Engineer: The target is the ArnR1-like winged helix-turn-helix domain-containing protein from Clostridium homopropionicum: MVTELFLNEIYNRISYLAYLYENRTSSINYDKNRISVFNFNLLIKKGYIEVYEDNENKLVTITEKGIEFILSHIEDFKKVS

The starting antibody Fv, numbered sequentially along each chain, is: VH: QVQLVQSGAEVKKPGSSVKVSCKASGGSIDDLLISWVRQAPGQGLEWMGWIFLFFDGTNYAQKFQGRVIITADESSNTAYMELNSLKSEDTAVYYCAKGLLFLLSPSGPSFSFALDIWGQGTMVTVSS VL: DIVLTQTPLSLPVSLGDQASISCRSSQSFLDSNRKSSLHWYLQKPGQSPKLLIYKASDRFSGVPDRFSGSGSGTDFTLKISRVEAEDLGVYFCSQTTELLYVTFGAGTKLELK

Analyst: All structures and outcomes here are computed predictions, not measurements.

Engineer: The first mutant combines H:phenylalanine 55 to asparagine with L:leucine 100 to arginine. H:Phe55 packs on target Phe6, Glu9, Ile10 and Arg13, and L:Leu100 on target Leu7. Is predicted binding worse or better?

Analyst: Better, so this becomes the reference. H:Asn55 hydrogen-bonds to target Arg13, while L:Arg100 keeps Leu7 and adds a salt bridge to target Glu4. Both plausibly suit these charged surroundings, though neither is isolated.

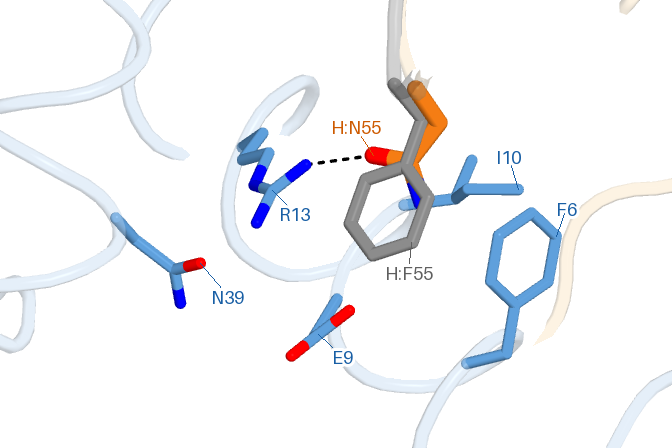
H:phenylalanine 55 to asparagine near target Ile10 and Arg13, with the old side chain gray, the new orange and target residues blue. Only one of the repeated predictions is pictured each time, with dashes for its possible hydrogen bonds; the description keeps to bonds found in a majority of the models.

Engineer: Next come H:aspartate 31 to asparagine and H:leucine 101 to phenylalanine. H:Asp31 contacts target Tyr48, Phe69 and His73; H:Leu101 packs on target Ile74 and pairs backbones with His73 and Glu75. Can this mutant out-bind the reference in the model?

Analyst: No, it falls short. The hydrogen bonds survive, but packing on target His73 passes from H:31 to H:Phe101. Either lost charge or added bulk could be responsible.

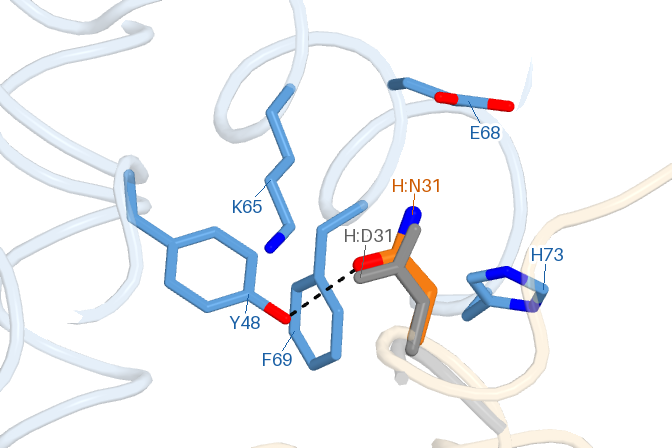
H:aspartate 31 to asparagine near target Tyr48, Phe69 and His73.

Engineer: Take H:asparagine 55 to phenylalanine with L:lysine 35 to isoleucine. H:Asn55 touches target Ile10 and Arg13; L:Lys35 has no steady contact. Is this a stronger predicted binder?

Analyst: No, weaker. H:Phe55 packs on target Glu9, Ile10 and Arg13 without the hydrogen bond. L:Ile35 makes no steady contact either, which points tentatively to H:55.

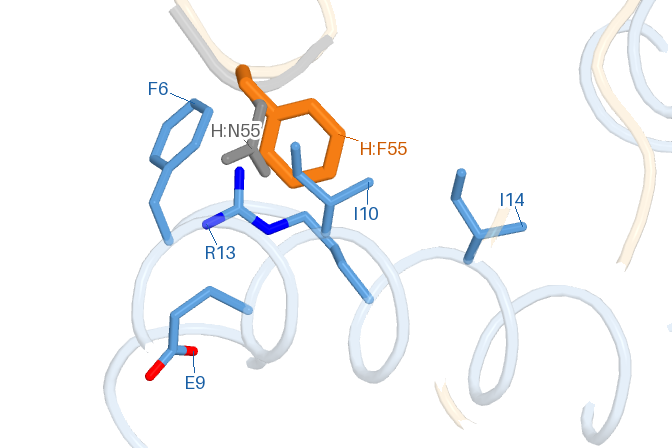
H:asparagine 55 to phenylalanine near target Glu9, Ile10 and Arg13.

Engineer: Now H:asparagine 55 to arginine, at that same site, with H:serine 110 to methionine, where the serine grazes target Tyr11. Is the prediction stronger or weaker?

Analyst: Much weaker. H:Arg55 forms a salt bridge with target Glu9 but sits near Arg13, so repulsion may outweigh the gain. H:Met110 still only grazes Tyr11, though it may share responsibility.

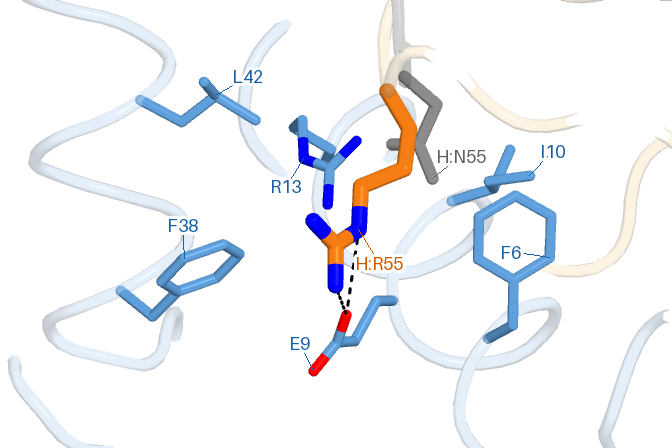
H:asparagine 55 to arginine near target Glu9 and Arg13.

Engineer: H:Thr58 just brushes target Val2. Characterise the predicted outcome of H:threonine 58 to valine.

Analyst: Essentially unchanged binding, and the reference stays. H:Val58 has no steady contact. H:Asn55 loses its hydrogen bond to target Arg13, so that bond alone may not explain the preference for asparagine.

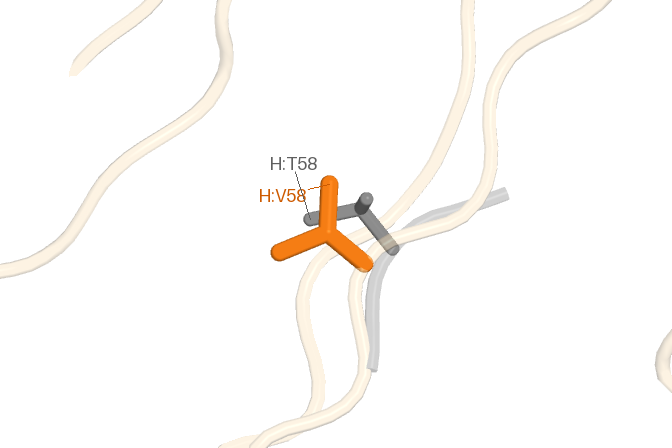
H:threonine 58 to valine, with no target residue close enough to draw.

Engineer: Consider H:aspartate 31 to isoleucine, where aspartate hydrogen-bonds to target Tyr48, plus H:glycine 99 to tyrosine, where glycine has no steady contact. Is modelled binding worse or better?

Analyst: Far worse. H:Ile31 loses its contacts, H:Tyr99 hardly reaches target His73, and the pose shifts, breaking backbone hydrogen bonds to target Tyr48 and Lys46. Losing a polar anchor or crowding the loop could explain it.

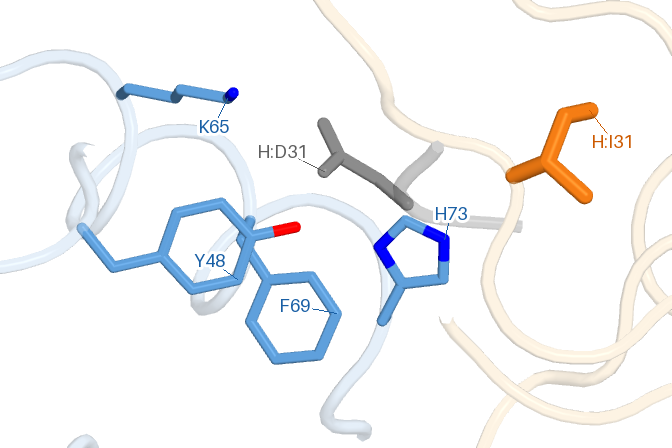
H:aspartate 31 to isoleucine near target Tyr48, Phe69 and His73.

Engineer: Beside target Ile10 and Arg13 again, can H:asparagine 55 to glutamate alone beat the reference's predicted binding?

Analyst: No, it falls short. H:Glu55 contacts target Tyr11, Arg13 and Ile14 in a shifted pose, and H:Asp30 loses target Tyr48 and Lys65. All three replacements are larger than asparagine, suggesting this site prefers something compact.

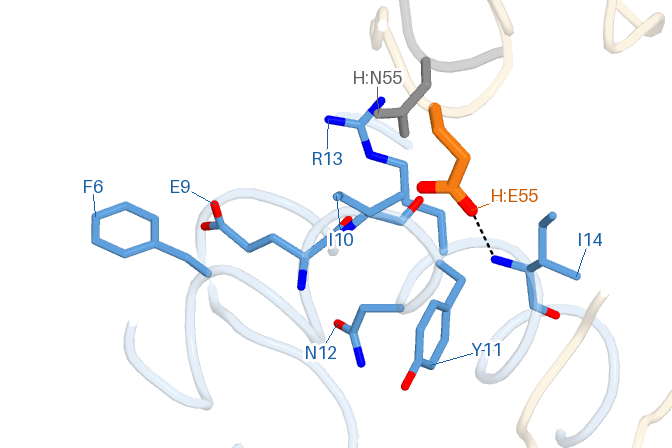
H:asparagine 55 to glutamate near target Tyr11, Arg13 and Ile14.

Engineer: H:Gly108 barely reaches target Tyr11. Does H:glycine 108 to phenylalanine give a stronger predicted binder?

Analyst: Yes, stronger, and it becomes the reference. H:Phe108 has no steady target contact, though L:Arg100 gains a hydrogen bond to target Val2's backbone. The contacts offer no direct explanation; replacing flexible glycine may steady CDR-H3.

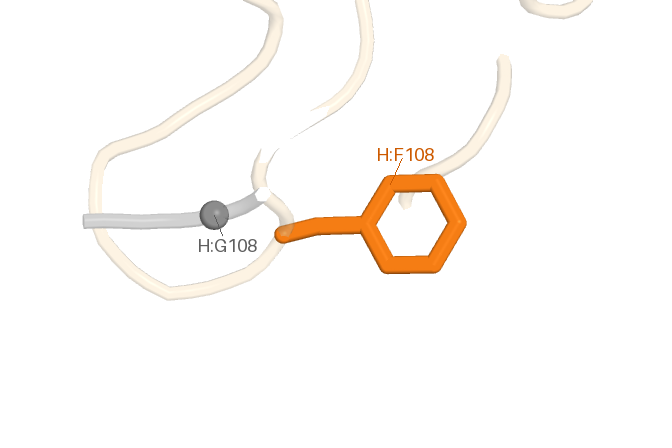
H:glycine 108 to phenylalanine, with no target residue near enough to show.

Engineer: L:Leu99 packs on target Leu7 and Ile10. Is L:leucine 99 to lysine expected to bind more strongly or more weakly?

Analyst: More weakly. L:Lys99 only skims target Val2 and Leu7, and H:Phe111 moves from target Tyr11 and Ile14 to Leu7 and Ile10. A charge probably suits this hydrophobic patch poorly.

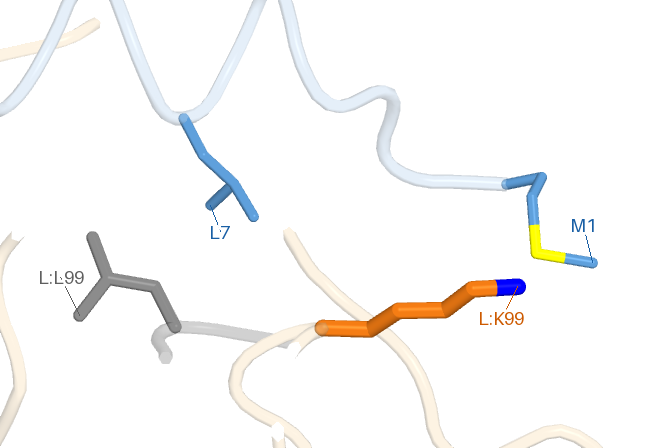
L:leucine 99 to lysine near target Met1 and Leu7, with the old binder laid onto the new pose.

Engineer: H:Pro109 rests against target Tyr11. Characterise the computed outcome of H:proline 109 to valine.

Analyst: Binding is about unchanged, so proline stays. H:Val109 only grazes target Tyr11 and Ser15, but H:Ser110 and L:Glu98 pick up Tyr11, perhaps compensating.

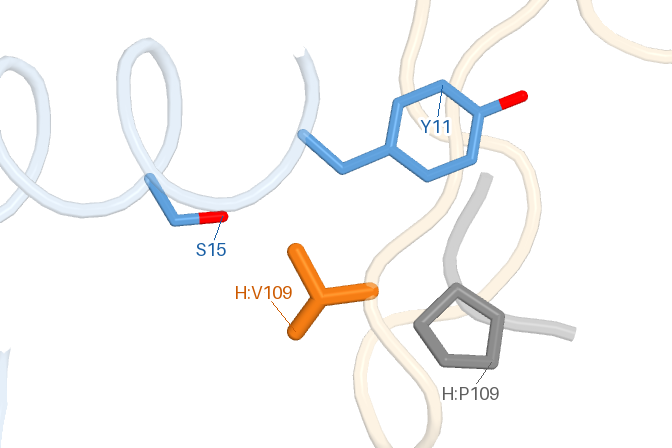
H:proline 109 to valine near target Tyr11 and Ser15.

Engineer: Next are H:phenylalanine 54 to aspartate and H:leucine 103 to asparagine. H:Phe54 sits among target Arg13, Ile14, Leu17, Leu43, Tyr48 and Phe69; H:Leu103 packs on Tyr11. Is predicted binding worse or better?

Analyst: Far worse. The model cannot place the antibody reliably, so new contacts are unknown. Removing two hydrophobic side chains, one from a largely nonpolar pocket, is the likely cause.

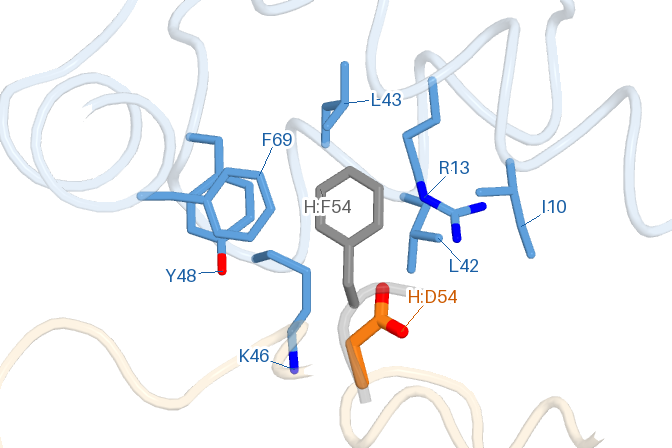
H:phenylalanine 54 to aspartate, with target Arg13, Leu43, Tyr48 and Phe69.

Engineer: Back against target Leu7 and Ile10, can L:leucine 99 to isoleucine out-bind the reference in the model?

Analyst: No, it falls short. L:Ile99 touches the same residues, so the contacts don't explain it. With lysine also losing, leucine's shape may matter alongside its hydrophobicity.

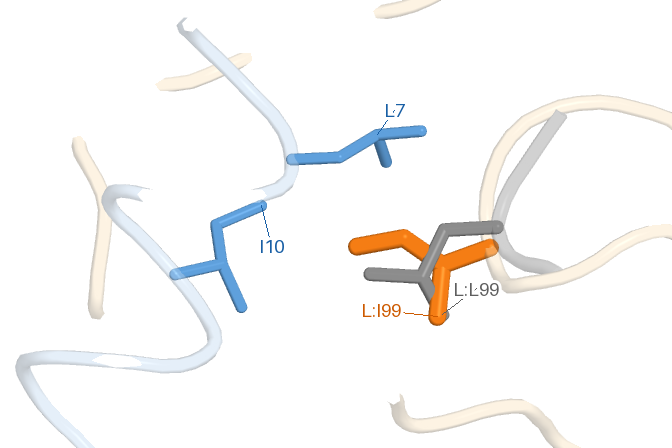
L:leucine 99 to isoleucine near target Leu7 and Ile10.

Engineer: H:Asp30 has a backbone hydrogen bond to target Tyr48 and a salt bridge with Lys65. Is H:aspartate 30 to tryptophan a stronger predicted binder?

Analyst: No, far weaker. H:Trp30 lies against target Lys46 and Lys65 without either interaction, and H:Leu53 loses its backbone hydrogen bond to Lys46. The bulky ring probably holds these loops away.

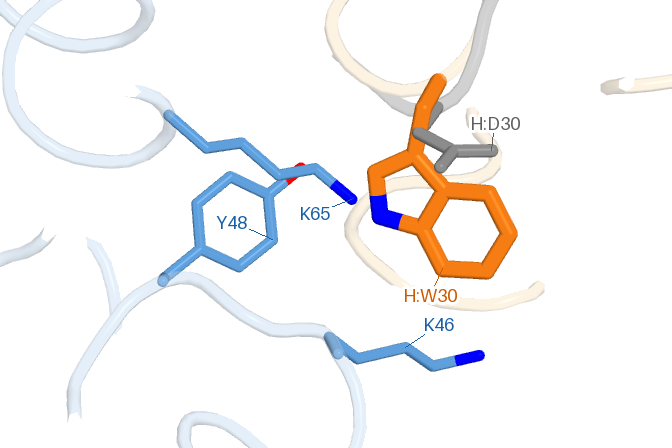
H:aspartate 30 to tryptophan near target Lys46, Tyr48 and Lys65.

Engineer: Now H:phenylalanine 54 to aspartate, in its pocket, accompanies H:phenylalanine 111 to tyrosine. H:Phe111 packs on target Tyr11 and Ile14. Is the prediction stronger or weaker?

Analyst: Much weaker. H:Asp54 forms a salt bridge with target Arg13 but gives up the hydrophobic packing, while H:Tyr111 keeps its contacts and hydrogen-bonds to target Ser15. Both H:Asp54 mutants fare badly, implicating the emptied pocket.

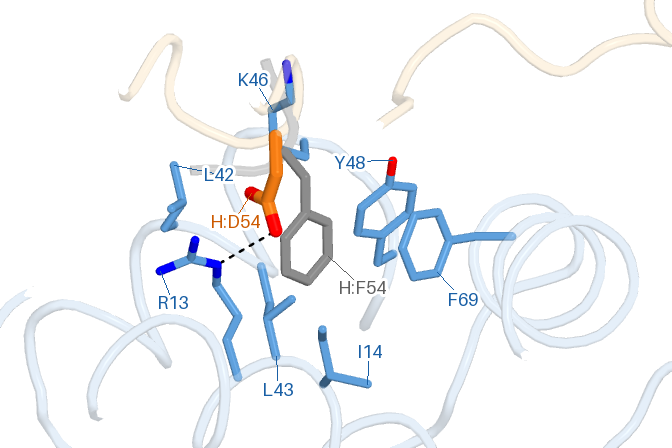
H:phenylalanine 54 to aspartate near target Arg13, Lys46 and Phe69.

Engineer: H:Leu100 packs on target Glu75, and H:Phe111 on Tyr11 and Ile14. Characterise the predicted outcome of H:leucine 100 to glutamate with H:phenylalanine 111 to tryptophan.

Analyst: Severely impaired binding. H:Glu100 pairs with target Lys78 but sits beside the like-charged Glu75. H:Trp111 adds target Ile74 and Ser15, while H:Leu103 and H:Pro109 lose Tyr11. Repulsion, crowding or both may be responsible.

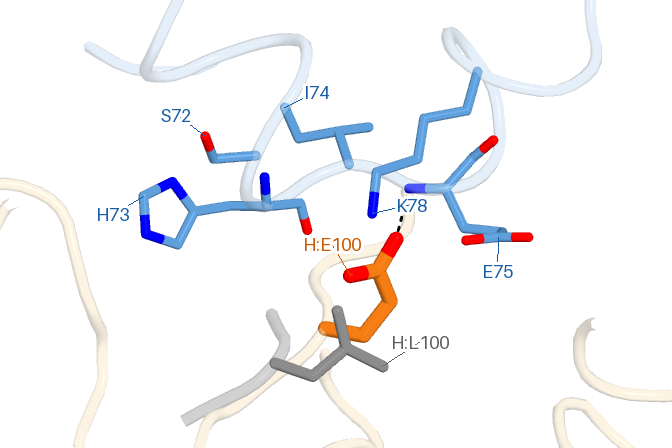
H:leucine 100 to glutamate near target Glu75 and Lys78.

Engineer: Take H:serine 28 to methionine with H:aspartate 30 to serine. H:Ser28 has no steady contact; H:Asp30 holds target Tyr48 and Lys65. Is modelled binding worse or better?

Analyst: Better, making this the reference. H:Ser30 keeps the backbone hydrogen bond without the salt bridge, H:Met28 makes no steady contact, and H:Lys98 gains a hydrogen bond to target His73. Neither mutation is isolated, but small size at H:30 seems more important than charge.

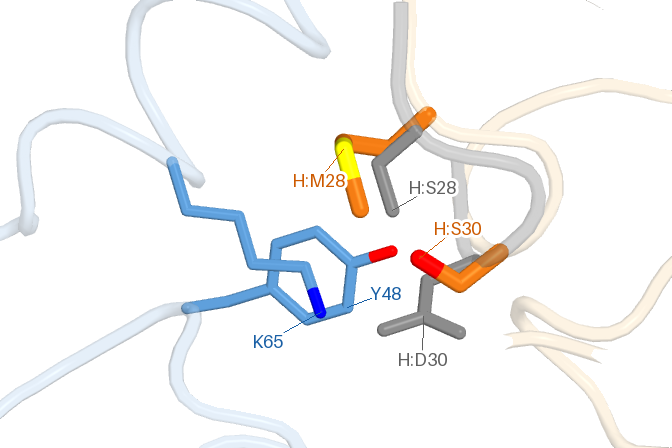
H:aspartate 30 to serine and H:serine 28 to methionine, with target Tyr48 and Lys65.

Engineer: H:Asp31 contacts target Tyr48 and Phe69, and L:Arg100 contacts Glu4 and Leu7. Can H:aspartate 31 to glycine with L:arginine 100 to leucine out-bind the reference in the model?

Analyst: No, it falls far short. H:Gly31 has only a backbone hydrogen bond to target Tyr48, H:Ser30 loses its own, and L:Leu100 keeps Leu7 without the salt bridge. Either site could account for the drop.

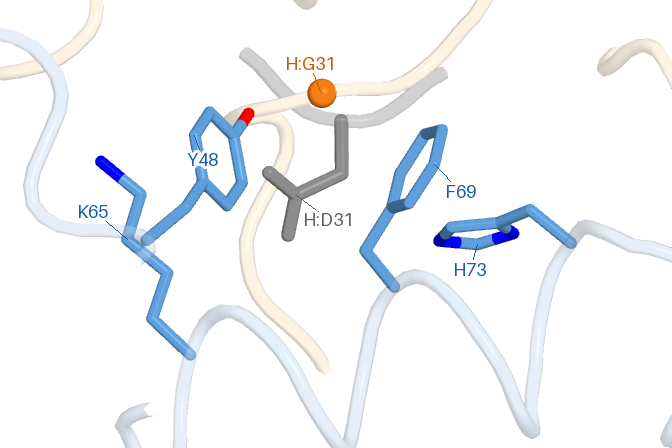
H:aspartate 31 to glycine near target Tyr48 and Phe69.

Engineer: Consider H:leucine 53 to tryptophan, whose backbone currently hydrogen-bonds to target Lys46, with L:arginine 100 to asparagine, beside target Glu4 and Leu7. Is this a stronger predicted binder?

Analyst: No, far weaker. H:Trp53 hardly reaches target Lys46, L:Asn100 has no steady contact, and H:Lys98 loses target His73. Both lost anchors probably contribute.

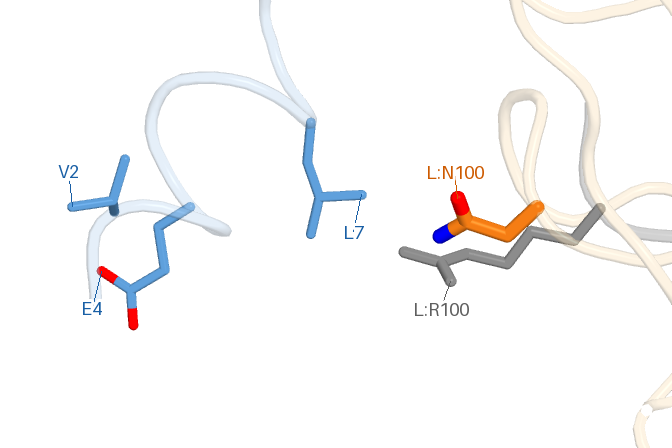
L:arginine 100 to asparagine near target Val2, Glu4 and Leu7.

Engineer: Which design is best overall?

Analyst: The one carrying H:Met28, H:Ser30, H:Asn55, H:Phe108 and L:Arg100, predicted to bind far better than the start, with a confidently modelled interface: VH: QVQLVQSGAEVKKPGSSVKVSCKASGGMISDLLISWVRQAPGQGLEWMGWIFLFNDGTNYAQKFQGRVIITADESSNTAYMELNSLKSEDTAVYYCAKGLLFLLSPSFPSFSFALDIWGQGTMVTVSS VL: DIVLTQTPLSLPVSLGDQASISCRSSQSFLDSNRKSSLHWYLQKPGQSPKLLIYKASDRFSGVPDRFSGSGSGTDFTLKISRVEAEDLGVYFCSQTTELRYVTFGAGTKLELK

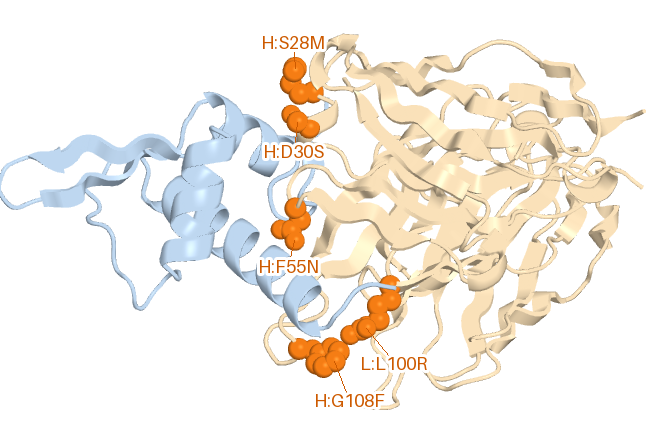
The whole final complex, target pale blue and binder pale orange, with side chains changed from the start as orange spheres.

Engineer: What does this target want from a binder?

Analyst: The predictions favor hydrophobic anchors on its helices: phenylalanine at H:54 in the pocket around target Ile14, Leu43 and Phe69, leucine at L:99 on Leu7 and Ile10, and probably phenylalanine at H:111 on Tyr11. Around these, they favor compact polar residues: serine at H:30 and aspartate at H:31 by target Tyr48, and asparagine at H:55 by Arg13. Arginine at L:100 suits target Glu4 and Leu7, though several of these preferences rest on paired mutations.

Backbone hydrogen bonds from H:30, H:53 and H:101 appear worth preserving, and phenylalanine at H:108 helps indirectly. The predictions argue against bulk at H:30 or H:55, charges in the hydrophobic sites, and salt bridges that bring like charges beside target Arg13 or Glu75.